Substitutions in a minibinder against a Carboxylicivirga STAS/SEC14 protein

The target is a STAS/SEC14 domain-containing protein from Carboxylicivirga, possibly a single domain of it. All structures and effects on binding described here come from a prediction model, and none from the laboratory.

Target sequence: MDKSTISNTKKQHMTSYAFINNILHVSIEGAATIYDLYDFLDEIGSLDTLPEELKVFYDLRNAQLDLRLDEINVLSKKAEEKTLQCKSVKTAFCVVDPKITAYTMLFSWLPENSKIKREQFSTKEAAIKWLNAD

Starting binder: EEEEEDEELAIRLARFLSEARERKKKPDHELIRRFREAIKDSENAPLLNAVLDRVEERMDKEDQ

Folding the sequences together gives this model.
């Protein structure tokens, strides 16, 4: 199986993703709206090849998430809905901006299902280490 | 209704959550009550209260 980078730059320059060593790496650059994130989640949710134990790394260090607070709860439920086929979902956010850090922190506390874990990190190395733990 | 005020409250809550996790300090129920009162009239109350509910659940377990 080729390790491939799927480019979504045609759709917009803000979101790209690839599976690397059993981790879904997502990079968001520039301004992303809730609709951009819905499109990404819809695409991921339609994949037949998601592993049972999904591990996601979001690189948000160059992102400007153009989200309202009231969109965080809806986004959390959408993310959960689109990954229901997985037995567990571990998500690490690499963040530097205080607002994005706060939004991802709130996002991390919302799930009621203990099979969903979300955490924030200031470096990619720490995030990857956490995702690979257990 | 000012989005900036809700955003500041969310940031304050997120910082509180980060400090509680890092220091193992116990948040108290009075602080939670003050957050709930500050967000009472906010359009974002459902989100912020849901987060506060999760915090309180964890506090109650740790107080036992």
């Amino acid at each position: 199986m080729d390790k491939s980078t799927i480019s979504n730059t045609k759709k917009q320059h803000m979101t790209s993703y690839a599976f690397i060593n059993n981790i879904l790496h997502v990079s968001i650059e520039g301004a992303a709206t809730i609709y951009d994130l819905y499109d990404f989640l819809d695409e991921i949710g339609s994949l037949d090849t998601l592993p049972e134990e999904l591990k996601v790394f979001y690189d948000l260090r160059n992102a400007q998430l153009d989200l309202r607070l009231d969109e965080i709860n809806v986004l959390s439920k959408k993310a959960e809905e689109k990954t229901l086929q997985c037995k567990s979902v571990k998500t690490a956010f690499c963040v530097v901006d205080p607002k994005i850090t706060a939004y991802t922190m709130l996002f991390s506390w919302l799930p009621e299902n203990s099979k969903i874990k979300r955490e924030q990190f200031s470096t990619k190395e720490a995030a990857i280490k956490w995702l690979n733990a257990d | 209704e000012e989005e900036e005020e809700d955003e500041e409250l969310a940031i304050r809550l997120a910082r509180f959550l980060s400090e509680a996790r890092e220091r193992k300090k116990k948040p108290d129920h009075e602080l939670i009550r003050r957050f709930r009162e500050a967000i009472k009239d906010s359009e974002n109350a459902p989100l912020l209260n849901a987060v506060l509910d999760r915090v309180e659940e964890r506090m109650d377990k740790e107080d036992q």

The binder has 64 residues, so every residue numbered 69 or above is the target's. Binder helices 1 and 3 lie against a largely nonpolar, helical face of the target. On helix 1, A10, I11, L13, A14 and L17 cover target L69, A102, M105, L106 and W109, flanked by salt bridges from E7 to K99 and from R21 to E119. On helix 3, L47 and V51 meet a patch around target L110, while R54, V55 and R58 gather at W109. Loop residue N44 hydrogen bonds to the backbone of target D70.

Each variant is built on and compared with the template, meaning the best design so far.

1. L17->I + R54->K. L17 packs against target M105 and W109, while R54 lies on W109 and forms a salt bridge with E112. My guess from the model is that the pair leaves binding about unchanged, so the template stays. I17 keeps only M105, and a few neighboring contacts shift. K54 retains both partners, probably because lysine also offers a long chain with a positive tip.

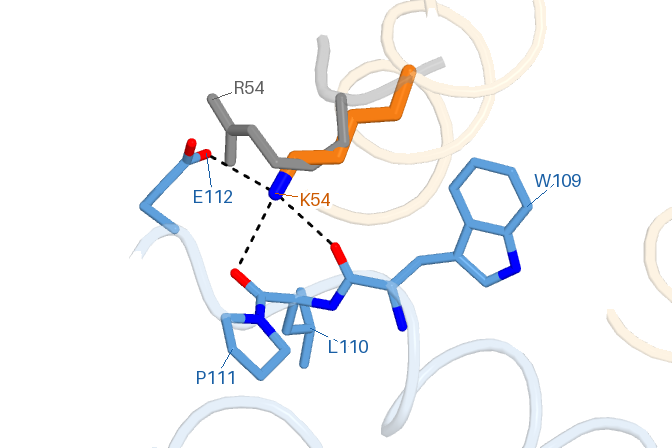
R54->K near target W109, L110, P111 and E112, with the old side chain gray, the new one orange and target residues blue. Each close-up shows one of several predicted models, with close polar atoms joined by dashes; only those that persist from model to model count as bonds in the text.

2. I11->M + R54->D. I11 rests on target A102, and R54 spans W109 and E112. The predicted verdict is greatly reduced binding, and both are dropped. The model cannot place this variant reliably. A short, negative aspartate could repel E112, although the methionine may share the blame.

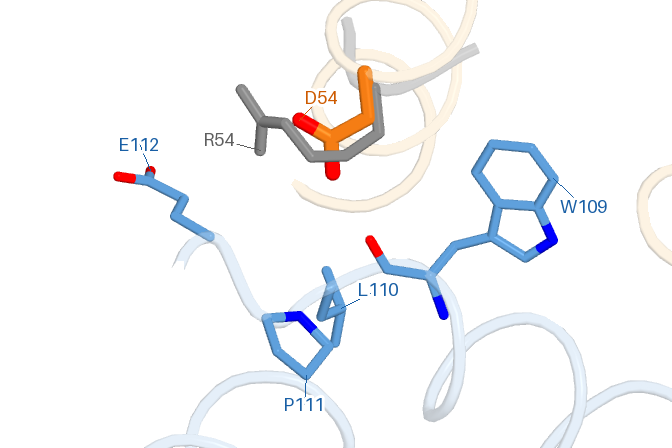
R54->D, overlaid on the earlier design's pose, with target W109, L110, P111 and E112.

3. I11->F. The isoleucine's only partner is target A102. Given this substitution, predicted binding rises, and F11 enters the template. The ring reaches P98 and K99 as well as A102, although R21 no longer leans on M105. A broad aromatic face probably covers this stretch of target helix better than a compact branched chain.

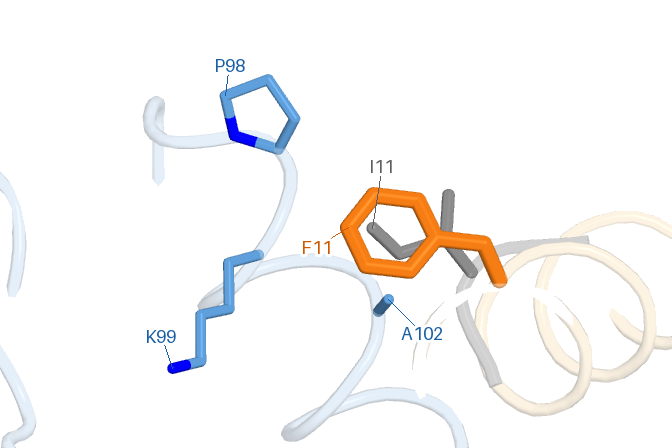
I11->F beside target P98, K99 and A102.

4. S18->A. This helix 1 serine only grazes target M105. I expect from the model that binding holds steady, and S18 stays. Alanine is just as marginal, suggesting that the hydroxyl contributes little.

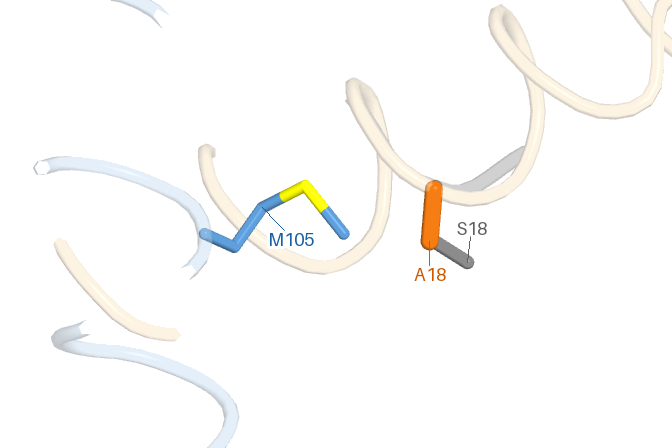
S18->A beside target M105.

5. F11->Y. The phenylalanine covers target P98, K99 and A102. The computed verdict is essentially unchanged binding, so F11 remains. Tyrosine keeps steady contact only with A102, a loss that does not show in the outcome.

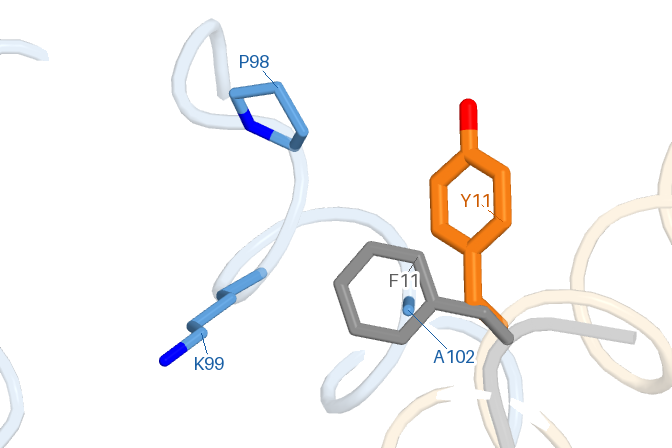
F11->Y with target P98, K99 and A102.

6. D6->M. D6, early in helix 1, brushes target L69. With methionine here, modelled binding drops sharply, and D6 is kept. No dependable pose emerges, and so faint an original contact does not explain why. Aspartate might help stabilize the start of the helix, but that is speculation.

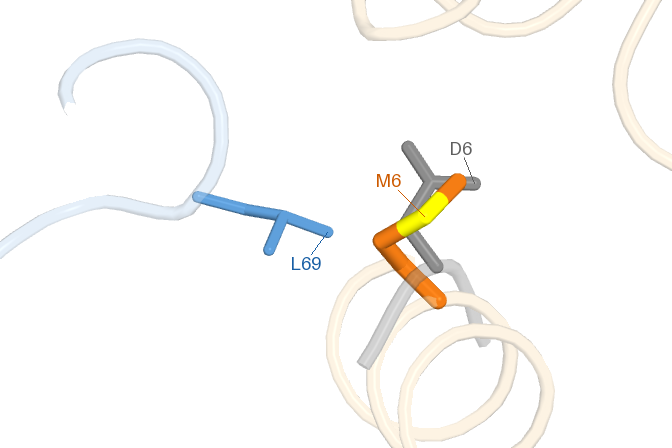
D6->M, superposed on the earlier design's pose, near target L69.

7. L48->M. L48, on helix 3, is barely within reach of target L106. My guess from the prediction is that binding scarcely changes, and the template stands. Methionine skims L69 instead, apparently exchanging one marginal contact for another.

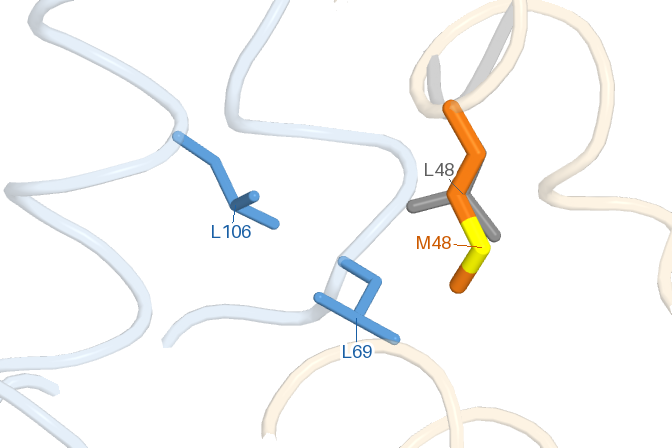
L48->M with target L69 and L106.

8. N44->S + R54->K. N44 touches target L69 and hydrogen bonds to the D70 backbone, while R54 contacts W109, L110 and E112. The predicted verdict is reduced binding, so neither is adopted. S44 loses the hydrogen bond and K54 loses L110, though V51 gains W109. Since K54 was tolerated in variant 1, the likelier cause is a serine too short to reach the backbone.

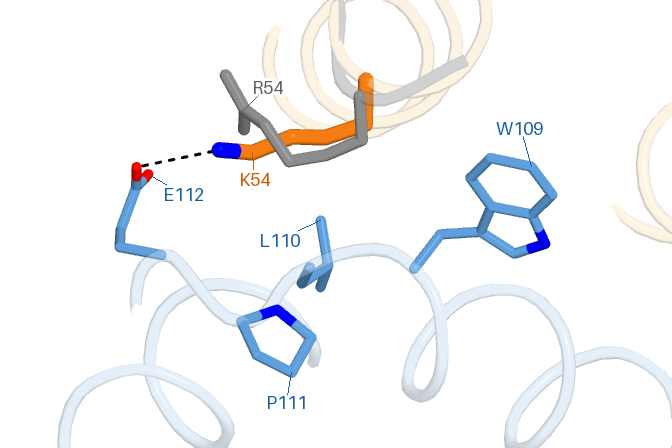
R54->K next to target W109, L110, P111 and E112.

9. V51->A + R58->Q. On helix 3, V51 sits against target L106 and L110, and R58 against W109. Given both, predicted binding falls steeply, and the template is retained. The model finds no convincing arrangement for the complex. Alanine may leave a cavity between the leucines, and glutamine lacks the positive charge that suits a tryptophan ring; either could matter.

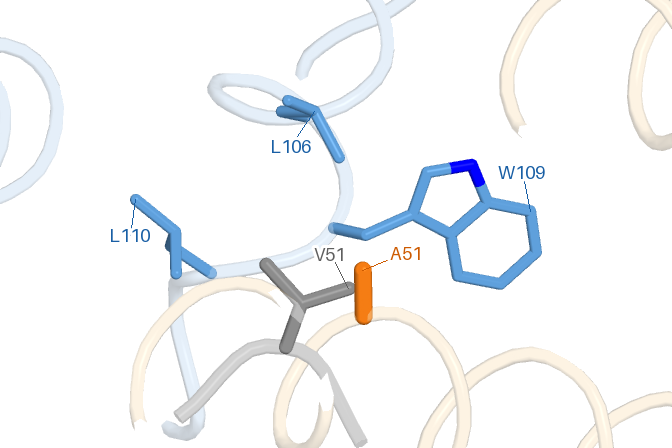
V51->A among target L106, W109 and L110.

10. L48->F. The leucine makes only glancing contact with target L106. I expect from the model that this strengthens binding, and F48 joins the template. The ring lightly touches both L69 and L106, hardly enough to explain the gain. It may fill space at the interface edge or steady the binder's own core in a way methionine does not.

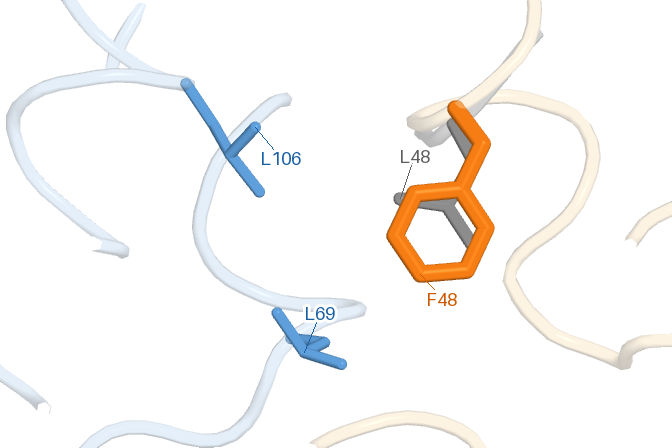
L48->F near target L69 and L106.

11. F11->Y, now with F48 present. F11 still lies over target P98, K99 and A102. The modelled verdict is about the same binding, and F11 stays. This time tyrosine preserves all these contacts, so the ring seems to do the work and the hydroxyl to add little.

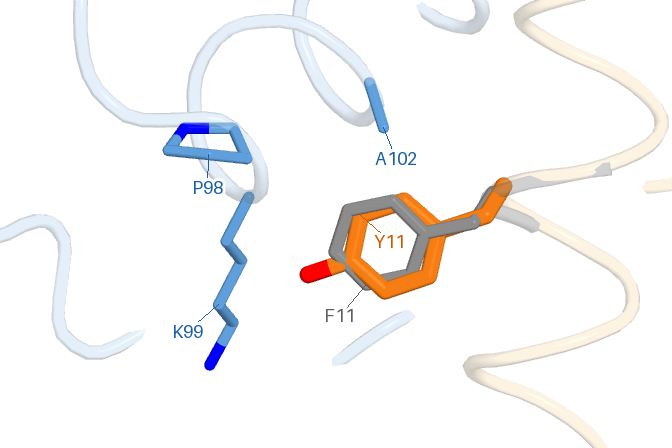
F11->Y against target P98, K99 and A102.

12. F11->E + A14->V. F11 covers target P98, K99 and A102, and A14, a turn along helix 1, meets A102 and M105. Given the pair, predicted binding drops, and both are discarded. E11 makes no lasting contact, even with positive K99 nearby. V14 adds L106 and V51 picks up W109. Losing the ring is a plausible cause, though valine could also crowd a close fit.

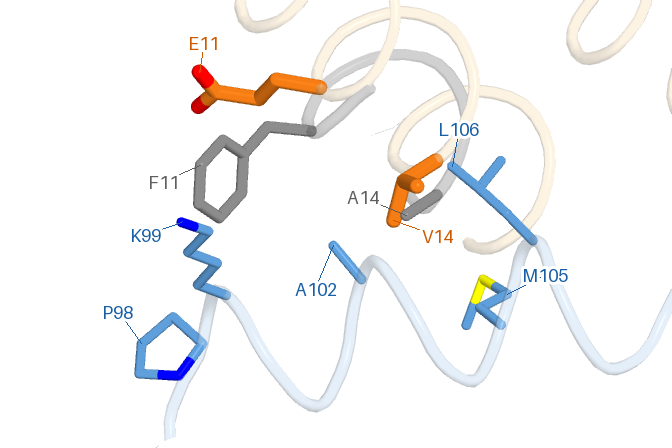
F11->E + A14->V with target P98, K99, A102, M105 and L106.

13. V51->M. The valine nestles against target L106 and L110. My guess from the model is that this greatly weakens binding, so V51 remains. Methionine touches the same leucines, but E7 loses Y103 and L47 loses I72, while R21 gains a hydrogen bond to S108. These scattered changes suggest that the longer chain nudges the whole binder out of position.

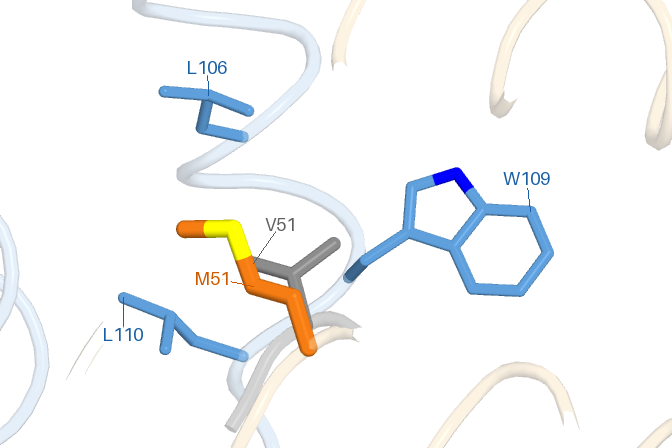
V51->M among target L106, W109 and L110.

14. E7->D + N44->L. E7 pairs with target K99 and both packs against and hydrogen bonds to Y103; N44 touches L69 and bonds to the D70 backbone. The computed verdict is much weaker binding, and neither is kept. D7 holds its polar links but no longer packs on Y103. L44 touches L69 and D70 without the hydrogen bond, and F48 settles onto L69. As in variant 8, the lost backbone bond is suspect, but it is not tested alone.

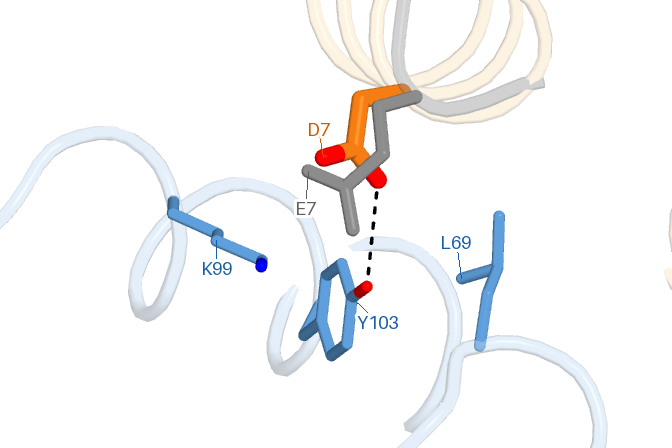
E7->D with target L69, K99 and Y103.

15. E7->Q. The glutamate engages target K99 and Y103. With the neutral amide, predicted binding stays level, and E7 stays too. Q7 keeps only the hydrogen bond to Y103, which suggests that the salt bridge is dispensable.

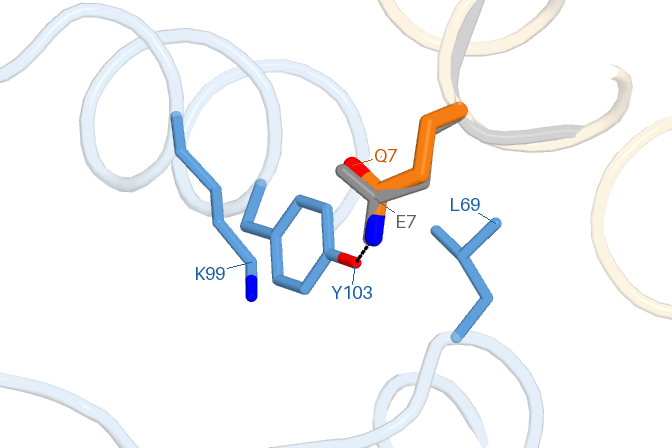
E7->Q with target L69, K99 and Y103.

16. A20->V + E43->K. Neither A20 in helix 1 nor E43 in the loop has a steady target partner. I expect from the model that the pair strengthens binding, and both enter the template. V20 now reaches W109, while K43 makes no persistent contact. Extra nonpolar cover on the tryptophan is a likely reason, but the charge reversal could also help near acidic target residues such as D70.

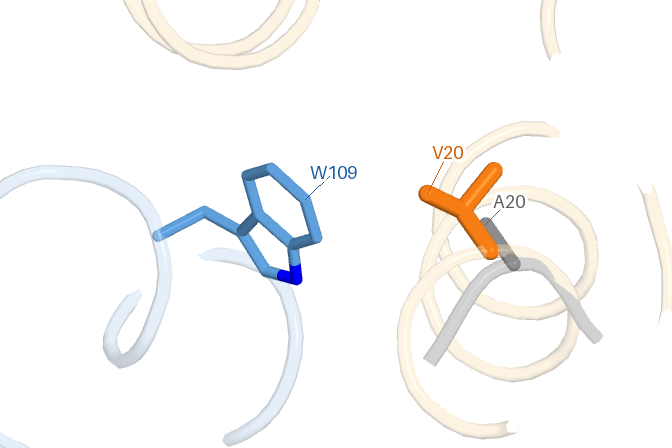
A20->V beside target W109.

17. A10->L + F11->Y. On helix 1, A10 touches target L69, and F11 covers P98, K99 and A102. The predicted verdict is little change in binding, so the template holds. Y11 keeps the ring's contacts. L10 adds A102, Y103 and L106, and L47 and F48 also pack on L106, but E7 loses Y103 and L13 loses L106. The new packing seems to displace old packing with no net benefit.

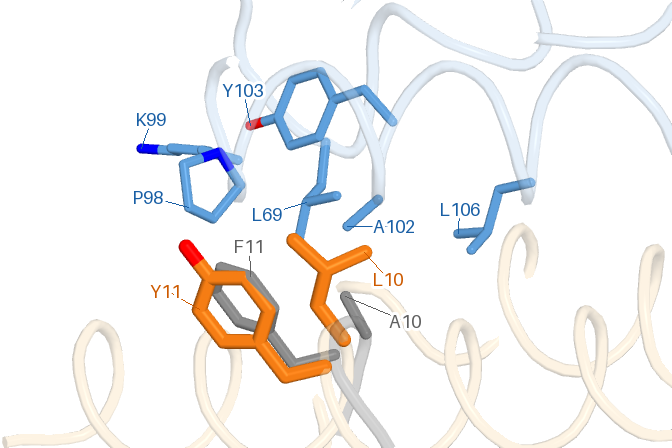
A10->L + F11->Y with target L69, P98, K99, A102, Y103 and L106.

18. F11->Y + S18->A. F11 lies on target P98, K99 and A102, and S18 skims M105. Given both, modelled binding stays about level, and neither is carried forward. The contacts are unchanged, in keeping with each substitution's neutral result alone.

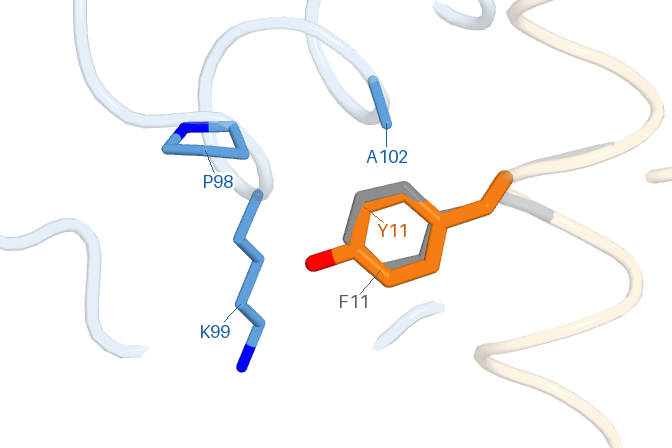
F11->Y beside target P98, K99 and A102.

The best design is variant 16, which carries I11->F + A20->V + E43->K + L48->F. It is predicted to bind far better than the start, and its interface is modelled with confidence.

Final binder: EEEEEDEELAFRLARFLSEVRERKKKPDHELIRRFREAIKDSKNAPLFNAVLDRVEERMDKEDQ

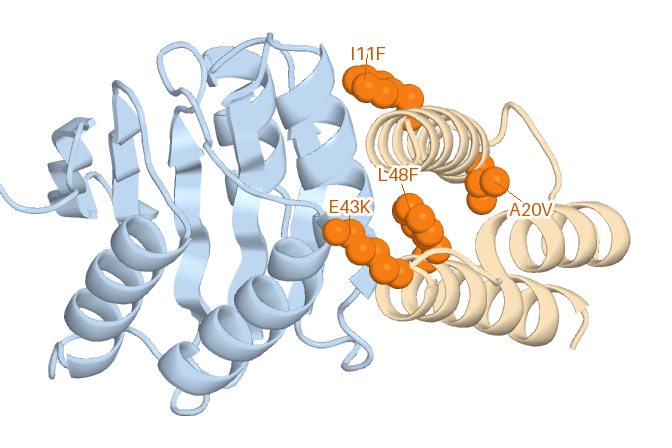
The final complex, with the target pale blue, the binder pale orange and side chains that differ from the start as orange spheres.

For this target, the predictions favor a close nonpolar fit with hydrogen bonds at its edges. Binder position 11 prefers an aromatic ring over target P98, K99 and A102, with phenylalanine and tyrosine about equal. Position 48 favors phenylalanine over leucine or methionine, despite little direct contact. Position 51 suits a compact valine against L106 and L110, beside L47, while A10, L13 and A14 line the helix 1 face. Target W109 is surrounded by L17, V20, R54, V55 and R58, with V20 supported only in combination with K43. Position 54 appears to need a long, positive side chain near E112.

At the edges, the modelled interface keeps hydrogen bonds from N44 to the D70 backbone, from glutamate or glutamine at position 7 to Y103, and from R21 to S108, Q120 and the R118 backbone. The predictions argue most directly against methionine at 6 or 51. On the weaker evidence of paired substitutions, they also discourage acidic residues at 11 or 54, replacing N44, and shrinking V51 together with R58.